The target is the molybdopterin synthase sulfur carrier subunit from Halioglobus japonicus.

Target sequence: MIKVLFFGRVRESLDCAEQAVPFTSGLDLDALQQALIEEGGPSWGDVLTEENMIRAINHEVVDGNPELAEGDEVAFFPPVTGG

Starting antibody Fv (numbered sequentially per chain; only antibody residues are marked VH or VL): VH: EVQLVESGGGLIQPGGSLRLSCVVSGFTIDGEVLSWIRQAPGKGLEWVSVILTERLTFYADSVKGRFTISRDSSQNTLYLQMNSLRAEDTAVYYCARDGPDGYAWGQGTLVTVSS VL: DIQMTQSPSPLSASVGDRVTITCQASQDISNYLNWYQQKPGKAPKLLIHDASKLQAGVPSRFSGSGSGTDFTFTISSLQPEDIATYYCQQHHELDLTFGGGTKVEIK

Here is the predicted structure of the unmutated complex.
Amino acid sequence: MIKVLFFGRVRESLDCAEQAVPFTSGLDLDALQQALIEEGGPSWGDVLTEENMIRAINHEVVDGNPELAEGDEVAFFPPVTGG
Amino acid sequence: EVQLVESGGGLIQPGGSLRLSCVVSGFTIDGEVLSWIRQAPGKGLEWVSVILTERLTFYADSVKGRFTISRDSSQNTLYLQMNSLRAEDTAVYYCARDGPDGYAWGQGTLVTVSS
Amino acid sequence: DIQMTQSPSPLSASVGDRVTITCQASQDISNYLNWYQQKPGKAPKLLIHDASKLQAGVPSRFSGSGSGTDFTFTISSLQPEDIATYYCQQHHELDLTFGGGTKVEIK
Repeated sequence: MIKVLFFGRVRESLDCAEQAVPFTSGLDLDALQQALIEEGGPSWGDVLTEENMIRAINHEVVDGNPELAEGDEVAFFPPVTGG
Repeated sequence: EVQLVESGGGLIQPGGSLRLSCVVSGFTIDGEVLSWIRQAPGKGLEWVSVILTERLTFYADSVKGRFTISRDSSQNTLYLQMNSLRAEDTAVYYCARDGPDGYAWGQGTLVTVSS
Repeated sequence: DIQMTQSPSPLSASVGDRVTITCQASQDISNYLNWYQQKPGKAPKLLIHDASKLQAGVPSRFSGSGSGTDFTFTISSLQPEDIATYYCQQHHELDLTFGGGTKVEIK
């Protein structure tokens, strides 16, 4: 199982702080995000596909699309774009 | 009831250091998005810093490299370590929590940087 | 960063007047805009969350509307206790930005 956490306005918009996703071998971050959208529906798609959303795996920000491991924790935060 | 209480402000000379504290109640500080915001006398509000996780912190350009945001879960306390203080850092400093019902603010603590 | 332009500043009105304050964002922030009231020597108080959601205990004479880049805050009938400075604030980005403030005075 992958533990998924939502913060800030992401948590507000989804009305959800935490969700679990089954792990399968070869699952990557983009596929996890798509699975969340499929389970949550179109309103989750609107929120989770926003440009520059911060994604983290096990408390580390990620820029790409890494593969996940069983027991990983994934978090979504609103952007920080600076000035 | 959510409450945030800032402390540690005072008068300090330029180049000095000061640590602000924000004690929270009504929620656990772990896993929360917490911010410091300041207001110079007679001026508007300016974002200073935000903490998302122990390792994920962001700073305004004006304080980057001088200020460090952190928290201590056992004390339910947010910190702002301010080093190399300048006159332009003079402000009331507020801590704030981005919660499900919007932002909750503390009452602020005044930092005055003057020779 | 996202620039927030707030008007008017300042504003004078009579008790009972409808007061309207506007806030314009430099880019689309959806509905992620808050309105605060600040009285002298006090912390900002959140009145309206996400453009239009009135906070618990806030009088119904306060309201907000808008989305995208243009937002409006209204006091339907100004009361003496509403003398304060009002700020808009975006939270679309974690590096928050605020409007310059509107000081509301009774004339």

All structures and outcomes here are computed predictions, and no binding was measured.

## Round 1

Problem: Does VH E32D + VL L94I strengthen the predicted hold on the target?

Solution: No, it weakens greatly. Originally, VH Glu32 grazes Arg11, while VL Leu94 packs against Pro78 and Val80 and forms a backbone hydrogen bond with Pro79. The variant cannot be placed reliably, so contacts offer no explanation.

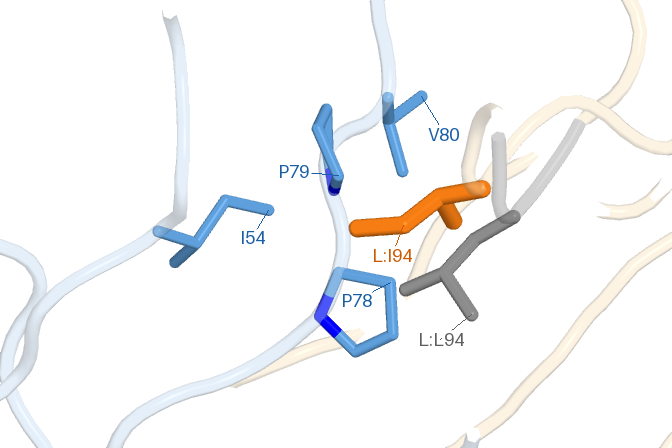
VL L94I, overlaid on the earlier pose near Pro78, Pro79 and Val80, with the old side chain gray, the new orange and target residues blue. Dashes in these pictures mark polar contacts in a single prediction; only those that persist from model to model count as bonds in the text.

## Round 2

Problem: After VH V33L + VH F58Y, does predicted binding go down?

Solution: No, it rises, making this the current lead. In CDR-H1, VH Leu33 keeps valine's contact with Phe7 and also reaches Phe77. VH Tyr58 meets Ile54 and Val80, as phenylalanine did. Fuller hydrophobic packing may help, though neither substitution is tested alone.

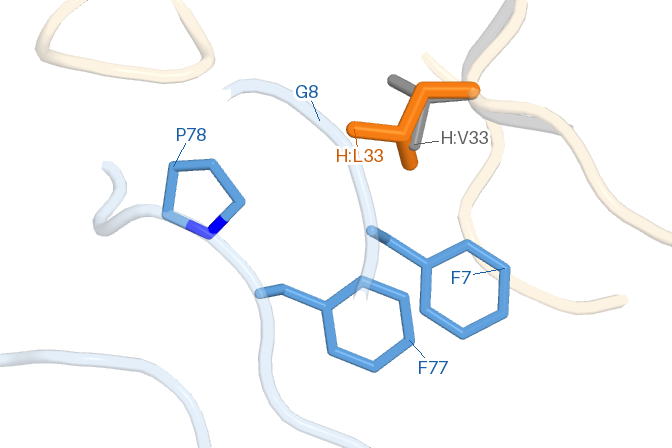
VH V33L with Phe7 and Phe77.

## Round 3

Problem: Is VL E93K a predicted gain or loss?

Solution: Seemingly a loss. VL Glu93, in CDR-L3, rests on Pro79 and hydrogen-bonds to Thr81. Lysine finds no stable partner and the pose shifts, perhaps because it cannot accept a hydrogen bond as glutamate can.

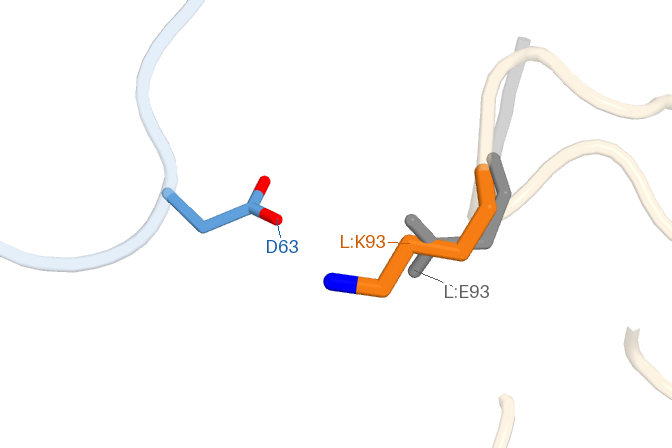
VL E93K near Asp63, with the old binder overlaid on the new pose.

## Round 4

Problem: With VH G31N + VL H92Y, is binding expected to fall?

Solution: No, it improves, and both substitutions join the current lead. VH Asn31 trades glycine's backbone hydrogen bond to Arg11 for packing against Phe7. VL Tyr92 preserves histidine's packing and backbone bond with Arg9. Either substitution could be responsible.

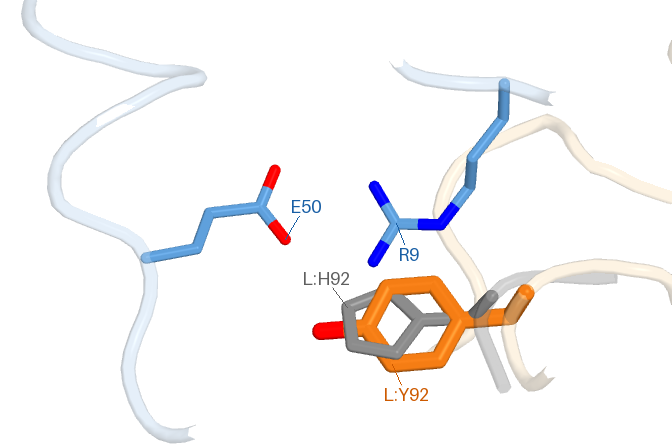
VL H92Y with Arg9 and Glu50.

## Round 5

Problem: What is the prediction for VL Y32E: tighter, looser or the same?

Solution: Much looser. VL Tyr32, in CDR-L1, lies against Arg9 and hydrogen-bonds to Ser13. Glutamate still touches Arg9 but loses that bond and brings negative charge near Glu12, which probably repels it. The bond from VL His49 to Glu12 also disappears.

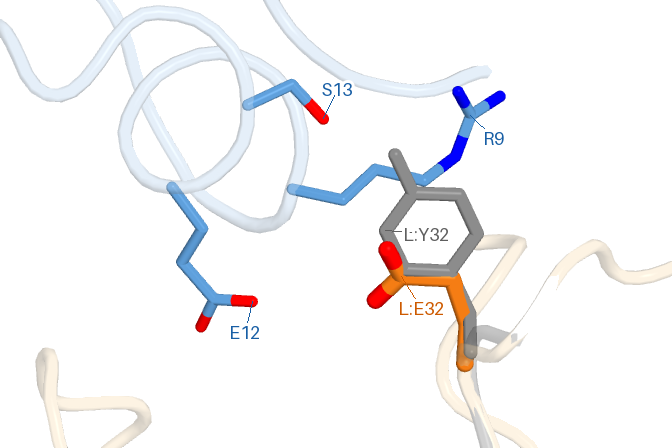
VL Y32E with Arg9, Glu12 and Ser13.

## Round 6

Problem: Does VL Y32F strengthen predicted binding?

Solution: Yes, greatly, and it becomes the current lead. Removing the hydroxyl sacrifices the Ser13 bond, but the ring now lies against both Arg9 and Glu12. VH packing also rearranges: VH Leu52 and VH Thr53 reach Phe7, VH Asn31 moves to Leu5, and VH Leu33 leaves Phe77. A plain ring may seat better against this helix.

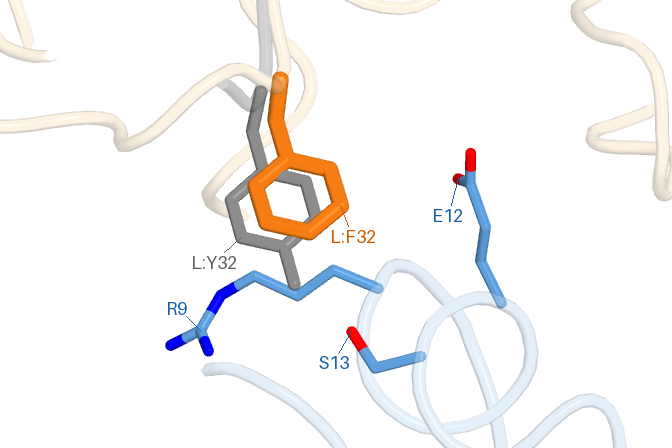
VL Y32F with Arg9, Glu12 and Ser13.

## Round 7

Problem: After VH L56E, does modelled binding go down?

Solution: Yes, sharply. VH Leu56, in CDR-H2, nestles against Ala56, His59 and Phe77, whereas glutamate meets only Val61. Nearby, VH Thr53 loses its Phe7 contact and His59 hydrogen bond. This largely nonpolar patch probably accommodates charge poorly.

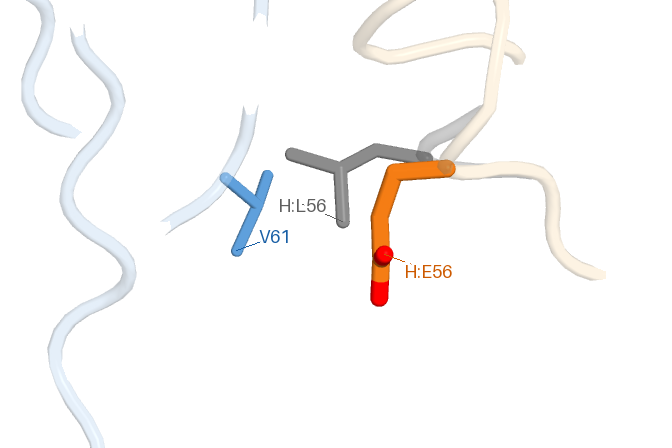
VH L56E near Val61, with the old binder overlaid on the new pose.

## Round 8

Problem: Is VH D98V + VL F32W a predicted gain or loss?

Solution: Seemingly a large loss. VH Val98 removes a negative charge near Glu12 but makes little contact. VL Trp32 retains Arg9 and Glu12, while VH Leu52 and VH Thr53 leave Phe7. The larger ring may disturb the fit, but valine could equally be responsible.

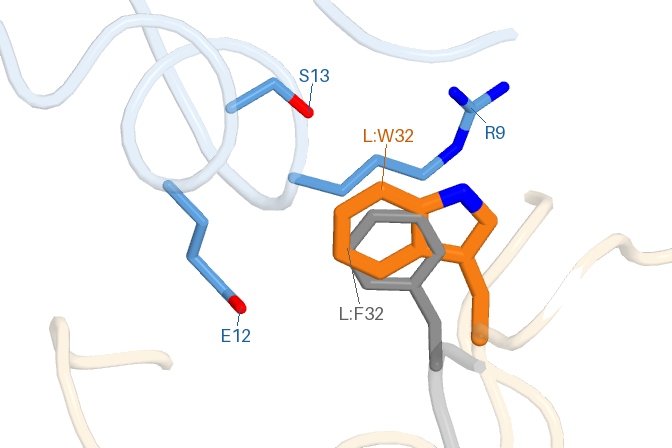
VL F32W with Arg9, Glu12 and Ser13.

## Round 9

Problem: With VH L52W, is binding expected to fall?

Solution: Yes, it drops. Tryptophan keeps leucine's contacts with Phe7 and Phe77 and adds His59. However, VH Thr53 loses Phe7 and its His59 bond, and VH Arg55 stops packing against His59. The extra bulk appears to displace neighbours in CDR-H2.

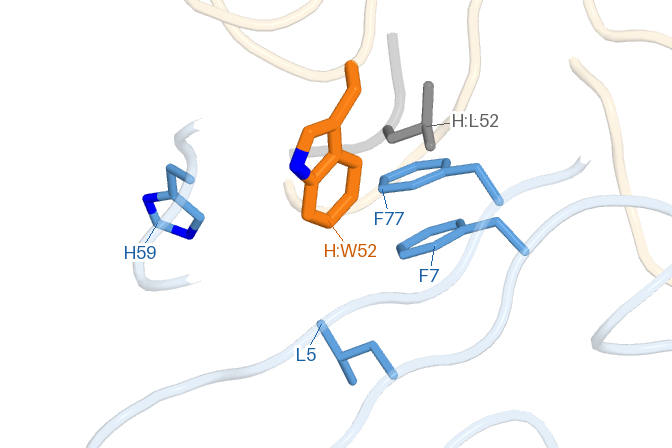
VH L52W with Phe7, His59 and Phe77.

## Round 10

Problem: What is the prediction for VH R55P + VH Y58G: tighter, looser or the same?

Solution: Much looser. VH Pro55 still touches His59 but cannot donate arginine's hydrogen bond to the Asn58 backbone. VH Gly58 lacks the ring that covered Phe77 and Val80. Either loss could matter.

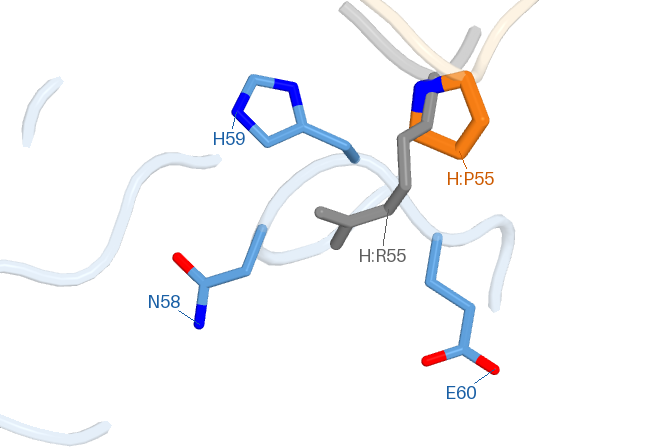
VH R55P with Asn58, His59 and Glu60.

## Round 11

Problem: Does VH T53S + VH Y58F strengthen predicted binding?

Solution: No, it stays roughly level, and the current lead stands. VH Ser53 keeps the His59 bond while losing Phe7. VH Phe58 covers Phe77 and Val80 as tyrosine does, suggesting that the ring matters more than its hydroxyl.

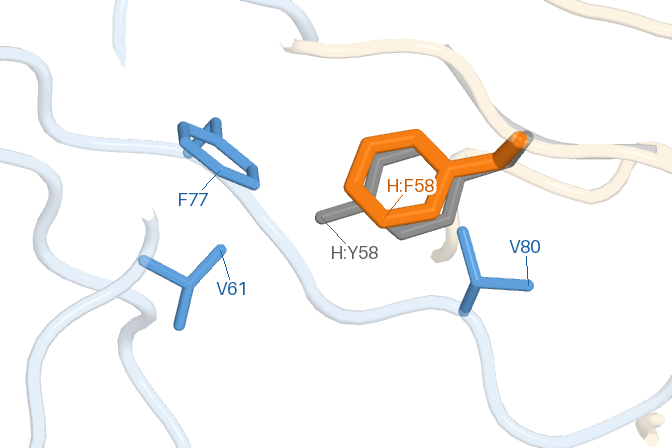
VH Y58F with Val61, Phe77 and Val80.

## Round 12

Problem: After VH R55Y + VL E93S, does modelled binding go down?

Solution: Yes, steeply. VH Tyr55 lies against His59 and Glu60 without bonding to Asn58. The short VL Ser93 touches Thr81 but loses glutamate's hydrogen bond and Pro79 contact. Both positions give up polar anchors, so the cause is ambiguous.

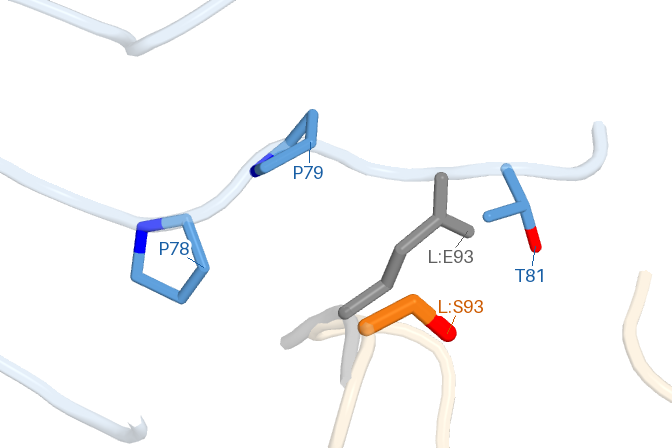
VL E93S with Pro79 and Thr81.

## Round 13

Problem: Is VH N31G + VL E93G a predicted gain or loss?

Solution: Seemingly a large loss. The substitutions remove side chains that met Leu5 (VH Asn31) and Pro79 and Thr81 (VL Glu93). No dependable pose emerges, leaving the mechanism uncertain.

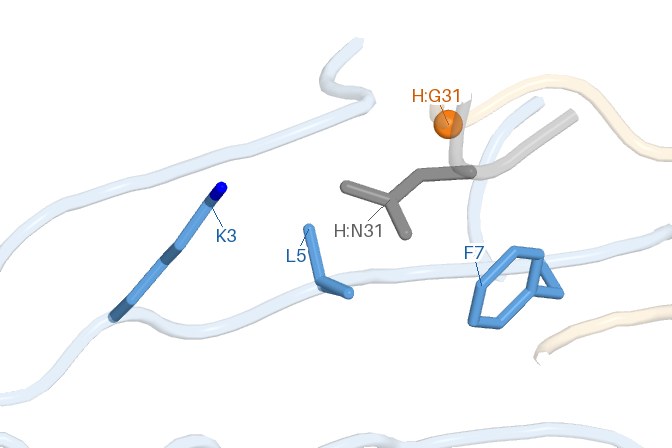
VH N31G, overlaid on the earlier pose near Lys3, Leu5 and Phe7.

## Round 14

Problem: With VH R55V + VL D95G, is binding expected to fall?

Solution: Yes, considerably. VH Val55 retains His59 but not the Asn58 bond. VL Asp95 packs against Val80 and hydrogen-bonds to the backbone of Thr81 and Gly82, whereas glycine only brushes this tail. Either change plausibly loosens the grip.

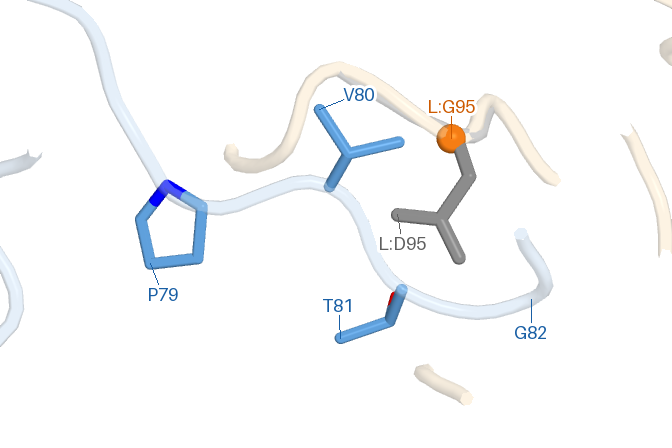
VL D95G with Val80, Thr81 and Gly82.

## Round 15

Problem: What is the prediction for VH E32D + VH L56R: tighter, looser or the same?

Solution: Much looser. The shorter VH Asp32 loses the salt bridge that glutamate makes with Arg11 in the current lead. VH Arg56 abandons leucine's patch for Val61, as glutamate did there. That fits a dislike of either charge, although the lost bridge may contribute.

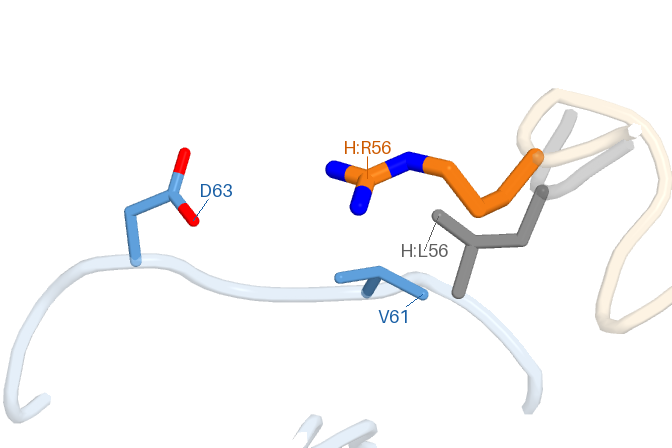
VH L56R near Val61 and Asp63, with the old binder overlaid on the new pose.

## Round 16

Problem: Does VL D50S + VL D95E strengthen predicted binding?

Solution: No, it weakens. VL Ser50 replaces a like-charge pairing with a hydrogen bond to Glu12, but VL His49 loses its own bond there. VL Glu95 keeps aspartate's charge yet loses the backbone bonds to Thr81 and Gly82, suggesting that length matters.

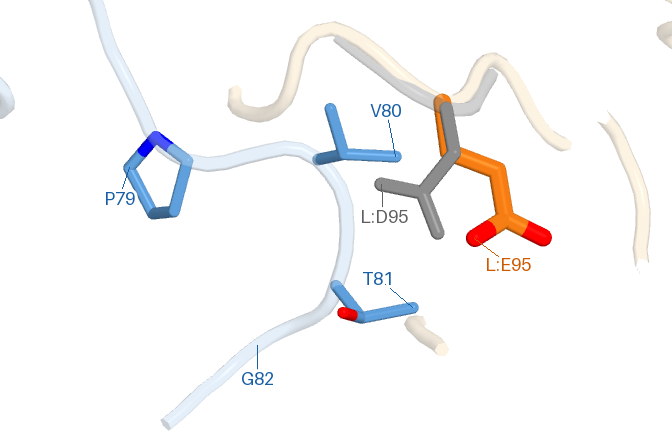
VL D95E with Val80, Thr81 and Gly82.

## What the target favors

The best design comes from round 6. It carries VH G31N + VH V33L + VH F58Y + VL Y32F + VL H92Y and is predicted to bind far better than the start.

Final sequence: VH: EVQLVESGGGLIQPGGSLRLSCVVSGFTIDNELLSWIRQAPGKGLEWVSVILTERLTYYADSVKGRFTISRDSSQNTLYLQMNSLRAEDTAVYYCARDGPDGYAWGQGTLVTVSS VL: DIQMTQSPSPLSASVGDRVTITCQASQDISNFLNWYQQKPGKAPKLLIHDASKLQAGVPSRFSGSGSGTDFTFTISSLQPEDIATYYCQQHYELDLTFGGGTKVEIK

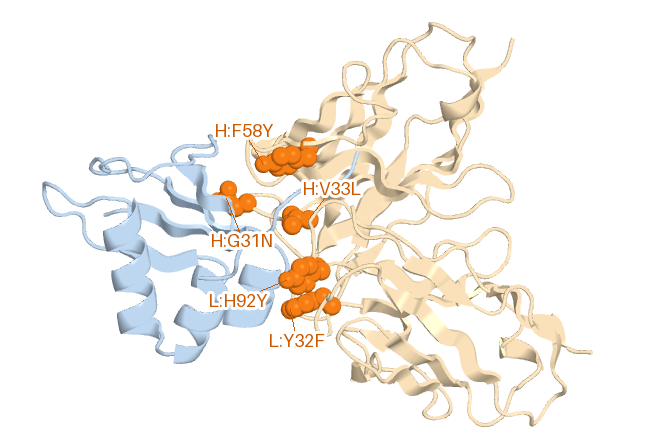
The final complex, with the target pale blue, the binder pale orange and changed side chains as orange spheres.

Around Phe7, His59 and Phe77, the predictions favor moderate hydrophobic side chains, with leucines at VH 33, 52 and 56, plus a ring at VH 58 and a small hydroxyl-bearing residue at VH 53. Against the helix bearing Arg9 and Glu12, the clearest preference is phenylalanine at VL 32, accompanied by VL Tyr92.

The Pro78 to Gly82 tail appears to suit VL Glu93, VL Leu94 and VL Asp95, while VH Glu32 anchors Arg11 and VH Arg55 anchors Asn58. Except for VL Glu93, the evidence for these comes only from paired substitutions.

The predictions disfavor charge at VH 56, glutamate at VL 32, lysine at VL 93 and tryptophan at VH 52. They also caution against removing a like charge near Glu12 at the cost of established contacts elsewhere.